# Side-chain swaps in a minibinder against a YlxR family protein

The target was a YlxR family protein from Bacillota.

Target sequence: MKAKREVKRMCVGCGEMFDKRELIRVVKSPEGEVSLDLTGKKNGRGAYVCNNPECLKKARKRKSIERAFSMKIEDAVYDKMEEEITNAKG

Starting binder sequence: SWVEALAESGPEDPDVRSFARSLLRQWRRSGGDLAVALAAVRSRFERDPMVRVYIDMTAERAERERRAAQ

Structure prediction before any mutation:
């Protein structure tokens, strides 16, 4: 009855808990650059959003990620990340 | 429960994990009242910008739970 690696994270867009594998990590690198971490291997502090563009749009509107990272995130950075999530869903 | 899932899931960020564990403890002591639990721990954690995002979403969830219980 051993539960295997049920690591859940909160989506900072909608606030619900999901298996980490169902989420996409947004990372602030040690150099201060914000990007998606599609492999989970990027260095830095992470926040998670659902694997759909709606939750990133929610987080963008709420400024959840900017508050978490204590920084302004430019529209171009958000636009790139939303495009990447959309392309990942197909 | 949501708060149990949060407490179990915090290994990546130790400050979020600490918040979630403290929240869970207070949630159990309050008989499952998330608003009371959050009030009990909030001031200790709100200096961390990452944790403040979790605090804010906890507060929103507490409000939804209160409405659902009415």
């Amino acid at each position: 009855m051993k539960a295997k690696r049920e690591v859940k994270r909160m989506c900072v867009g909608c606030g619900e808990m999901f298996d980490k594998r169902e989420l996409i990590r947004v990372v602030k690198s040690p150099e201060g650059e914000v990007s998606l971490d599609l492999t989970g291997k990027k260095n830095g502090r992470g926040a998670y959003v659902c694997n759909n563009p709606e939750c990133l749009k929610k987080a963008r509107k709420r400024k959840s990620i900017e508050r978490a990272f204590s920084m302004k995130i430019e529209d171009a950075v958000y636009d790139k990340m939303e495009e990447e999530i959309t392309n990942a869903k197909g | 429960s949501w708060v149990e899932a949060l407490a179990e899931s915090g290994p990546e960020d130790p400050d979020v994990r600490s918040f979630a564990r403290s929240l869970l403890r207070q949630w159990r002591r309050s008989g499952g009242d998330l608003a009371v639990a959050l009030a009990a721990v909030r001031s200790r954690f709100e200096r961390d910008p990452m944790v403040r995002v979790y605090i804010d979403m906890t507060a929103e969830r507490a409000e939804r739970e209160r409405r659902a219980a009415q």

All structures and outcomes described here were computed, and none was measured experimentally.

## L6->E/E12->D

Binder L6, in helix 1, rested against target M17. Binder E12, in the following loop, formed a salt bridge with target R25 and a hydrogen bond with target Y48. The binder with L6->E/E12->D was predicted to underperform the starting design and was set aside. E6 still touched M17 and D12 kept the salt bridge, but the hydrogen bond disappeared. Aspartate may have been too short, although a charge beside methionine could also have been costly.

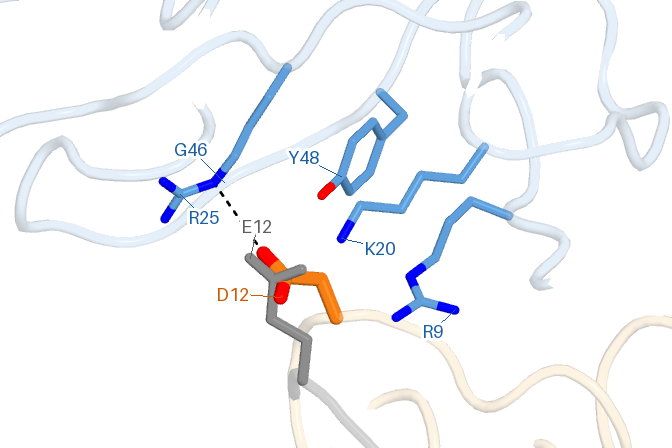
E12->D near target R9, R25 and Y48, with the old side chain gray, the new one orange and target residues blue. Only one of the repeated predictions is pictured each time, with dashes for its possible hydrogen bonds; the text follows the consensus of the predictions, so the two can differ.

## M57->F

In helix 4, binder M57 lay against target M10, V12, G15 and R62. Compared with the starting design, M57->F had better predicted binding and was carried forward. The ring kept those contacts and added target G13 and C14. Glycines leave the backbone accessible, and a broad, flat ring probably covered this loop more fully than methionine had.

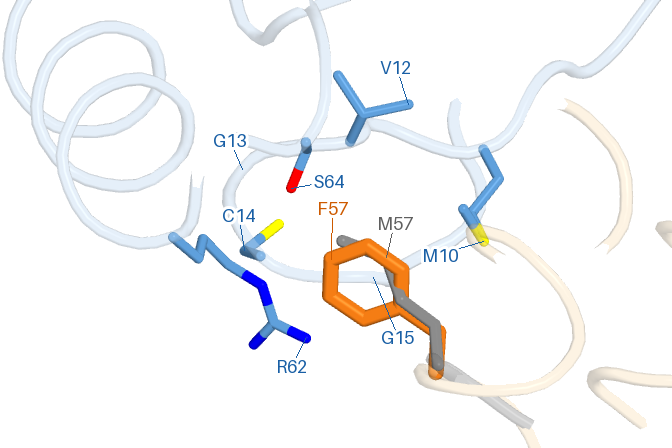
M57->F beside target M10, V12, G13, C14, G15 and R62.

## A5->W/P49->D

Binder A5 in helix 1 touched target M17, while binder P49 in helix 4 grazed target R67, A68 and S70. Under these swaps, predicted affinity went down, and neither was kept. W5 additionally reached target E6 and K8, D49 hydrogen-bonded to S70, and binder E12 traded target R25 for R9 and K20. These contacts did not readily explain the decline.

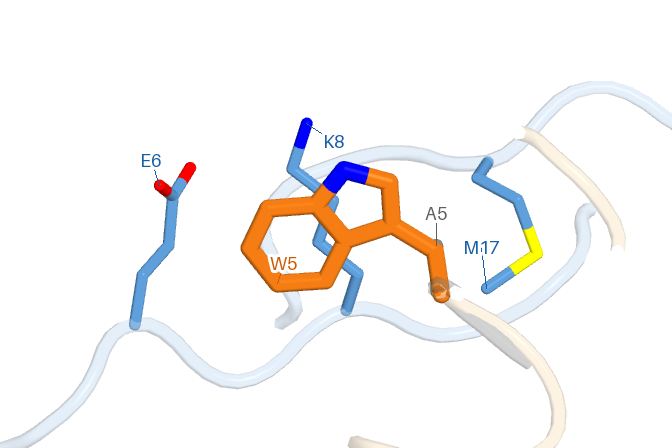
A5->W with target E6, K8 and M17.

## E12->K/V53->M

Binder E12 engaged target R25 and Y48, and binder V53 in helix 4 sat against target S64, R67 and A68. The pair of swaps gave a far worse predicted binder and was discarded. M53 added target V12, but K12 had no lasting contact, and binder D48 lost its salt bridge to target R45. Placing a positive charge beside a basic patch was a likely cause, though methionine's bulk may have contributed.

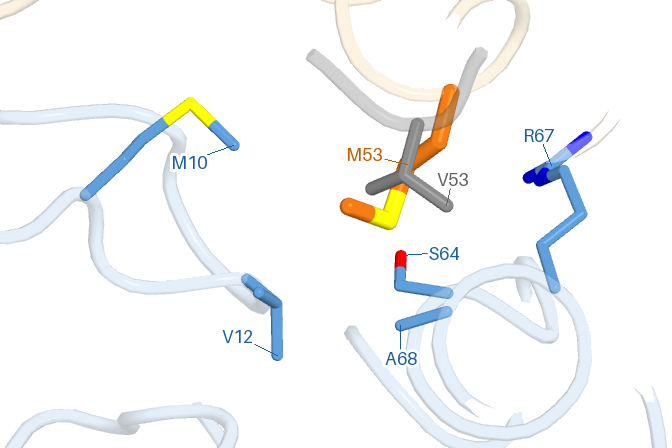
V53->M among target V12, S64, R67 and A68.

## S9->Y/E12->Y

Binder S9, at the end of helix 1, hydrogen-bonded to target K8 and R9, while binder E12 paired with target R25 and Y48. The binder with both tyrosines was predicted to fall short of the best design so far and was dropped. Y9 leaned on target V7 and Y12 on target R9, with none of the former polar bonds. Aromatic packing apparently could not replace them.

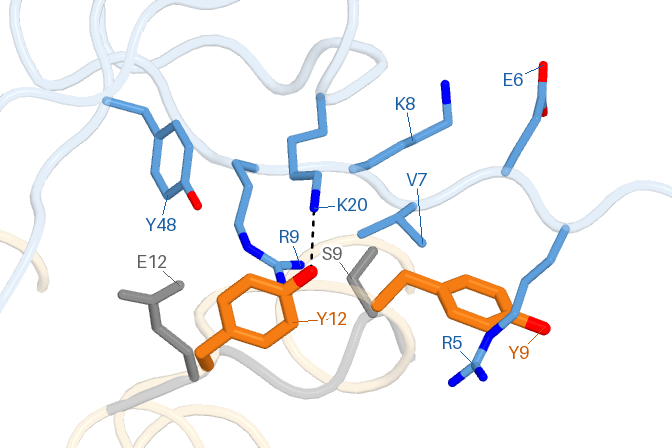
S9->Y/E12->Y near target V7, K8, R9 and Y48.

## M50->D/F57->I

Binder M50 in helix 4 contacted target R45, A68 and F69, and binder F57 covered target M10, R62 and the loop from V12 to G15. Against the best design so far, this mutant was predicted to be far worse and was not retained. It could not be placed reliably on the target, so its contacts were unknown. Charging one nonpolar position while shrinking another may have undermined the packing of helix 4.

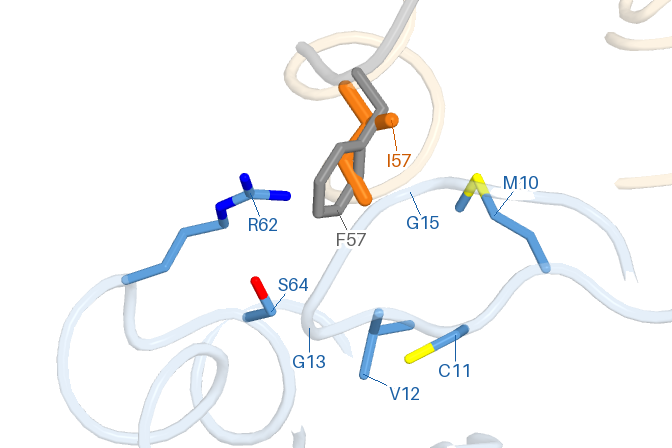
F57->I with target M10, V12, G13, G15 and R62.

## E8->Y

Binder E8 in helix 1 had no stable contact with the target. Under E8->Y, predicted affinity held steady, and the best design so far kept its glutamate. Y8 found no lasting partner either, which probably explained why so different a side chain was tolerated.

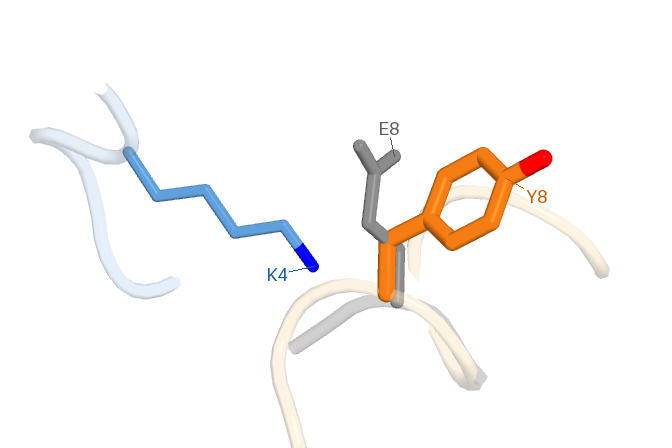
E8->Y shown with target K4.

## Y54->F/R61->M

In helix 4, binder Y54 touched target M10, and binder R61 formed a salt bridge with target E16. The swaps brought essentially no change in predicted binding and were not adopted. F54 still met M10, suggesting that the ring sufficed there. M61 gave up the salt bridge and settled against target G15, so either the bridge mattered little or the changes offset each other.

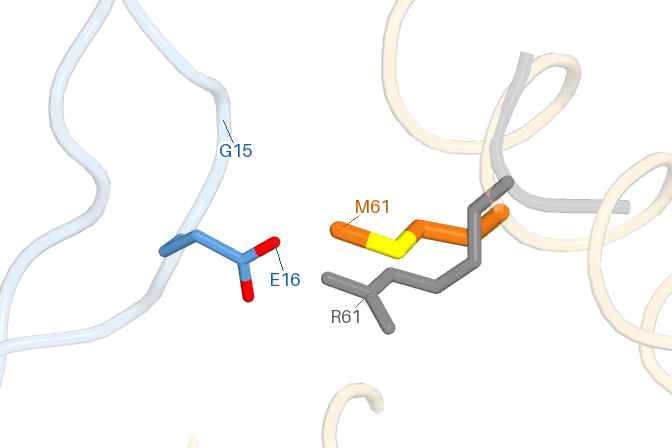
R61->M beside target G15 and E16.

## D48->S/V53->D

Binder D48, in the loop before helix 4, paired with target R45, while binder V53 lay against target S64, R67 and A68. The binder with these swaps was predicted to trail the best design so far by a wide margin and was rejected. S48 had no steady partner. D53 formed a salt bridge with R67 but left A68, and binder E12 lost target R25. The new charge pair seemingly could not repay the lost bridges and nonpolar packing.

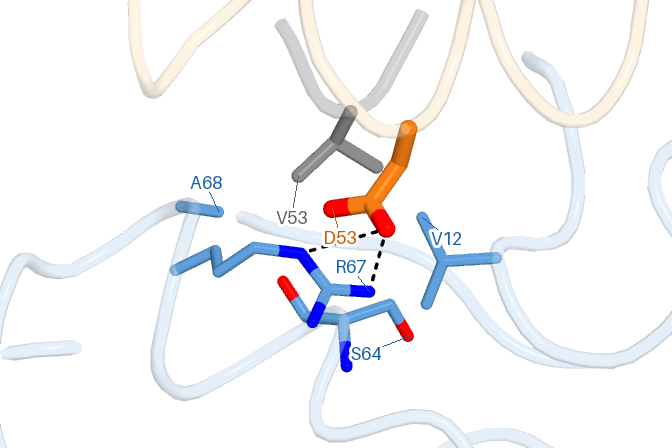
V53->D among target V12, S64, R67 and A68.

## A7->G/G10->E

Binder A7 in helix 1 made no lasting target contact, and binder G10 in the next loop only brushed target R9. Relative to the best design so far, the mutant was predicted to bind better, and both swaps were carried forward. G7 remained out of contact, while the E10 backbone hydrogen-bonded to R9. Binder E12 moved from target R25 to R9 and K20, and binder S9 lost its hydrogen bond to target K8. The loop may have settled more favorably, but the same E12 shift had accompanied the decline with A5->W/P49->D, and neither swap could be credited alone.

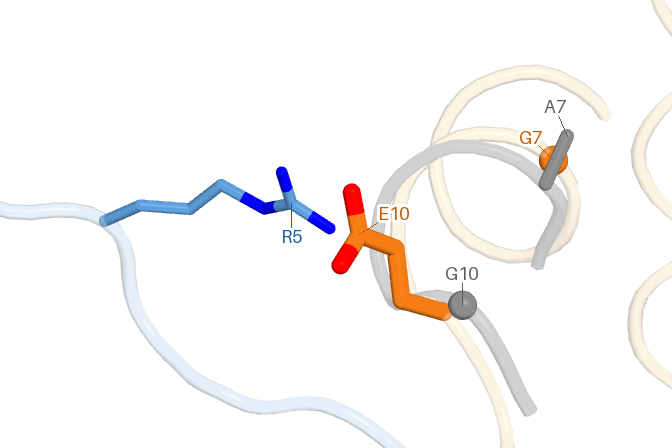
A7->G/G10->E shown with target R5.

## E8->Y/P11->Y

Binder E8 now skimmed target R5, and binder P11 in the loop made only glancing contact with target R9. Under the two swaps, predicted affinity went up, and both were kept. Y8 had no steady partner, whereas Y11 lay against target R9 and Y48 and hydrogen-bonded to the backbone of target M10. Because E8->Y alone had been neutral earlier, the gain probably came from Y11, which offered both a ring for packing and a polar tip.

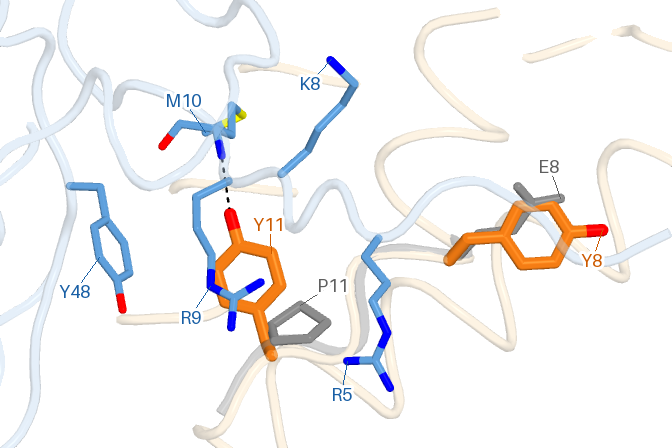
E8->Y/P11->Y with target R5, R9, M10 and Y48.

## L6->W/F57->I

Binder L6 touched target M17, and binder F57 covered target M10, V12, C14, G15 and R62. These swaps made a far poorer predicted binder and were abandoned. W6 added M10, but I57 lost C14 and R62. The bonds from binder E12 to target Y48 and from binder D15 to target R45 also vanished. Both mutants carrying I57 had fared very badly, suggesting that a smaller, branched side chain could not replace the ring, although that swap was never tested alone.

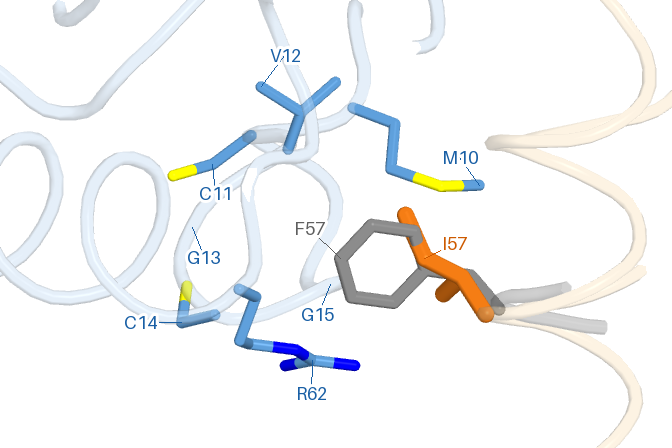
F57->I beside target M10, V12, C14, G15 and R62.

## E10->G/Y11->P

These swaps restored the starting loop residues. Binder E10 had bonded through its backbone to target R9, and binder Y11 had engaged target R9, M10 and Y48. The reverted binder was predicted to underperform the best design so far, so E10 and Y11 stayed. G10 preserved the backbone bond, but P11 scarcely reached R9, pointing to the missing tyrosine as the likelier cause. Binder E12 and D15 also lost their salt bridges to target R9 and R45, respectively.

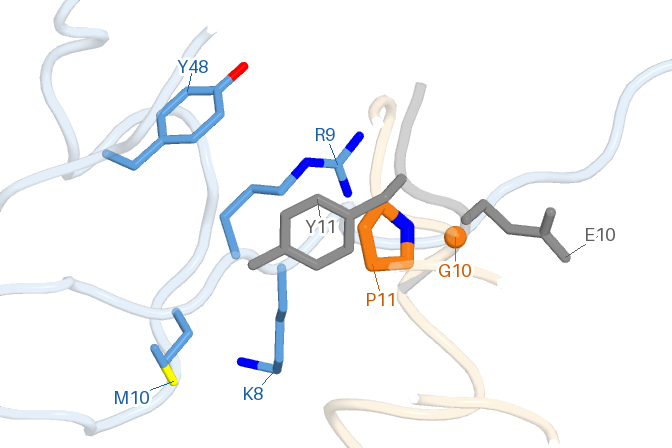
E10->G/Y11->P near target K8, R9, M10 and Y48.

## Y11->D

Binder Y11 rested on target R9 and Y48 and bonded to the backbone of target M10. Set against the best design so far, Y11->D was predicted to be worse and was not kept. D11 formed a salt bridge with R9 but lost Y48 and M10, while binder E12 lost its own bridge to R9. The aspartate may simply have taken its neighbor's partner at the cost of the tyrosine's contacts.

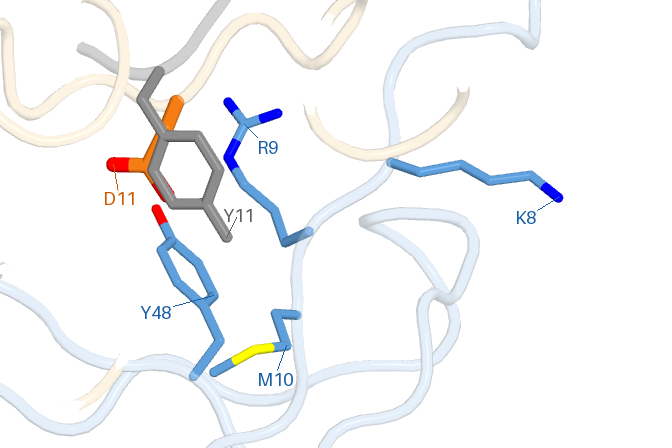
Y11->D with target K8, R9, M10 and Y48.

## D15->N/D56->Y

Binder D15 in helix 2 formed a salt bridge with target R45, as did binder D56 in helix 4 with target R67. Under these swaps, predicted affinity fell sharply, and both aspartates were retained. N15 had no stable contact, and Y56 only grazed target R62 and R67. Neutral side chains probably suited these arginines poorly, though the cost could not be divided between the swaps.

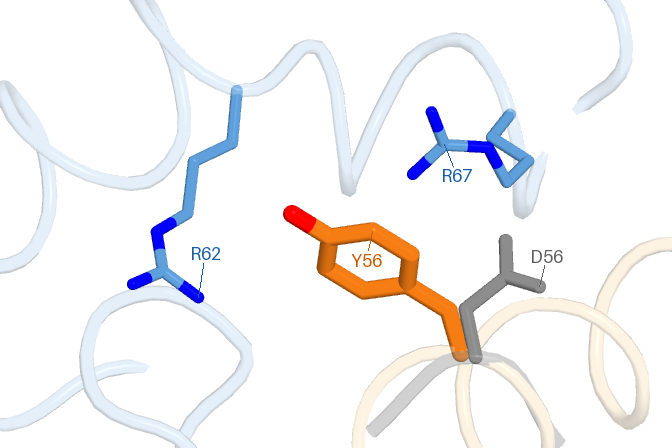
D56->Y beside target R62 and R67.

## P49->Q

Binder P49, at the start of helix 4, lightly touched target R67, A68 and S70. The swap yielded a weaker predicted binder and was discarded. Q49 made the same faint contacts, so the local picture offered no explanation, but binder Y11 lost its packing against target Y48 and binder E12 its hydrogen bond there. Since the mutant containing D49 had also declined, proline's rigidity may have helped position the helix.

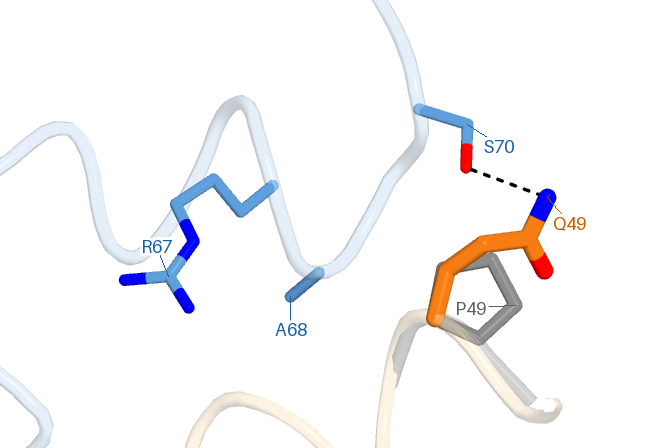
P49->Q near target R67, A68 and S70.

## Y11->F

This swap removed only the hydroxyl from binder Y11, which contacted target R9, Y48 and the M10 backbone. The binder with Y11->F was predicted to bind less well than the best design so far, and tyrosine stayed. F11 kept R9 but lost M10 and Y48, and binder E12 no longer hydrogen-bonded to Y48. The hydroxyl's bond to the target backbone probably held the ring in place.

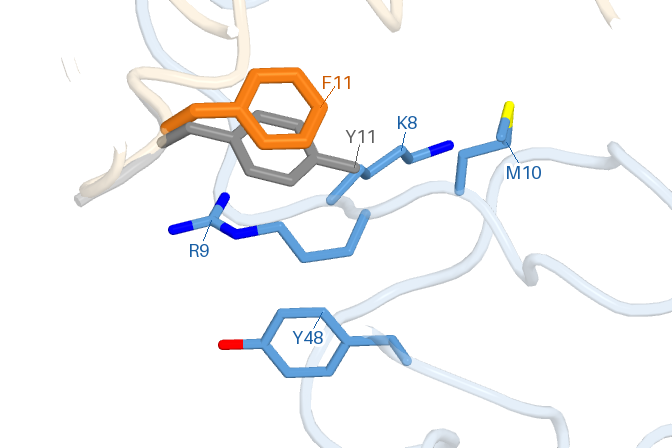
Y11->F beside target K8, R9, M10 and Y48.

## The final design: A7->G/E8->Y/G10->E/P11->Y/M57->F

The best design overall had a confidently modelled interface and was predicted to bind far better than the start.

Final binder sequence: SWVEALGYSEYEDPDVRSFARSLLRQWRRSGGDLAVALAAVRSRFERDPMVRVYIDFTAERAERERRAAQ

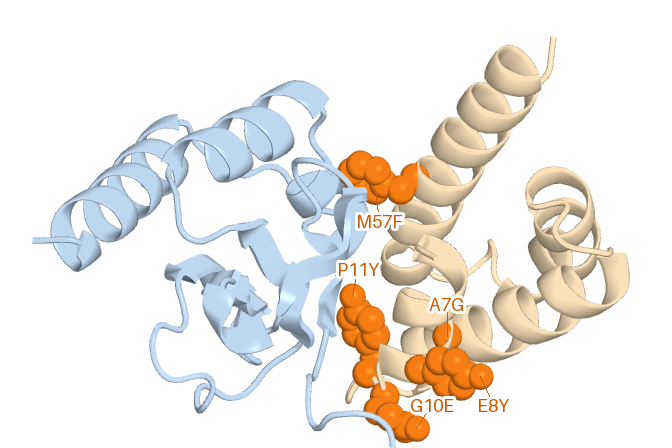
The final complex, with the target pale blue, the binder pale orange and side chains that differ from the start as orange spheres.

The predictions favored aromatic side chains at binder positions 11 and 57: a tyrosine able to lie against target R9 and Y48 while bonding to the M10 backbone, and a phenylalanine spread over the target loop from V12 to G15. Binder M50 and V53 supplied nonpolar packing around target A68, and binder W2, A5 and L6 gathered around target M17.

They also favored acidic side chains facing the target's arginines, with binder E12 at target R9, binder D13, D15 and D48 at target R45, binder D56 at target R67 and binder E60 at target R62. That preference rested on contacts and paired swaps, and D13 and E60 were never varied. Proline was preferred at binder position 49, whereas positions 8, 54 and 61 tolerated the swaps tried. The predictions argued against neutralizing or reversing the interface acids, charging the nonpolar positions, or trimming the side chains at 11 and 57, even when a swap offered a new contact.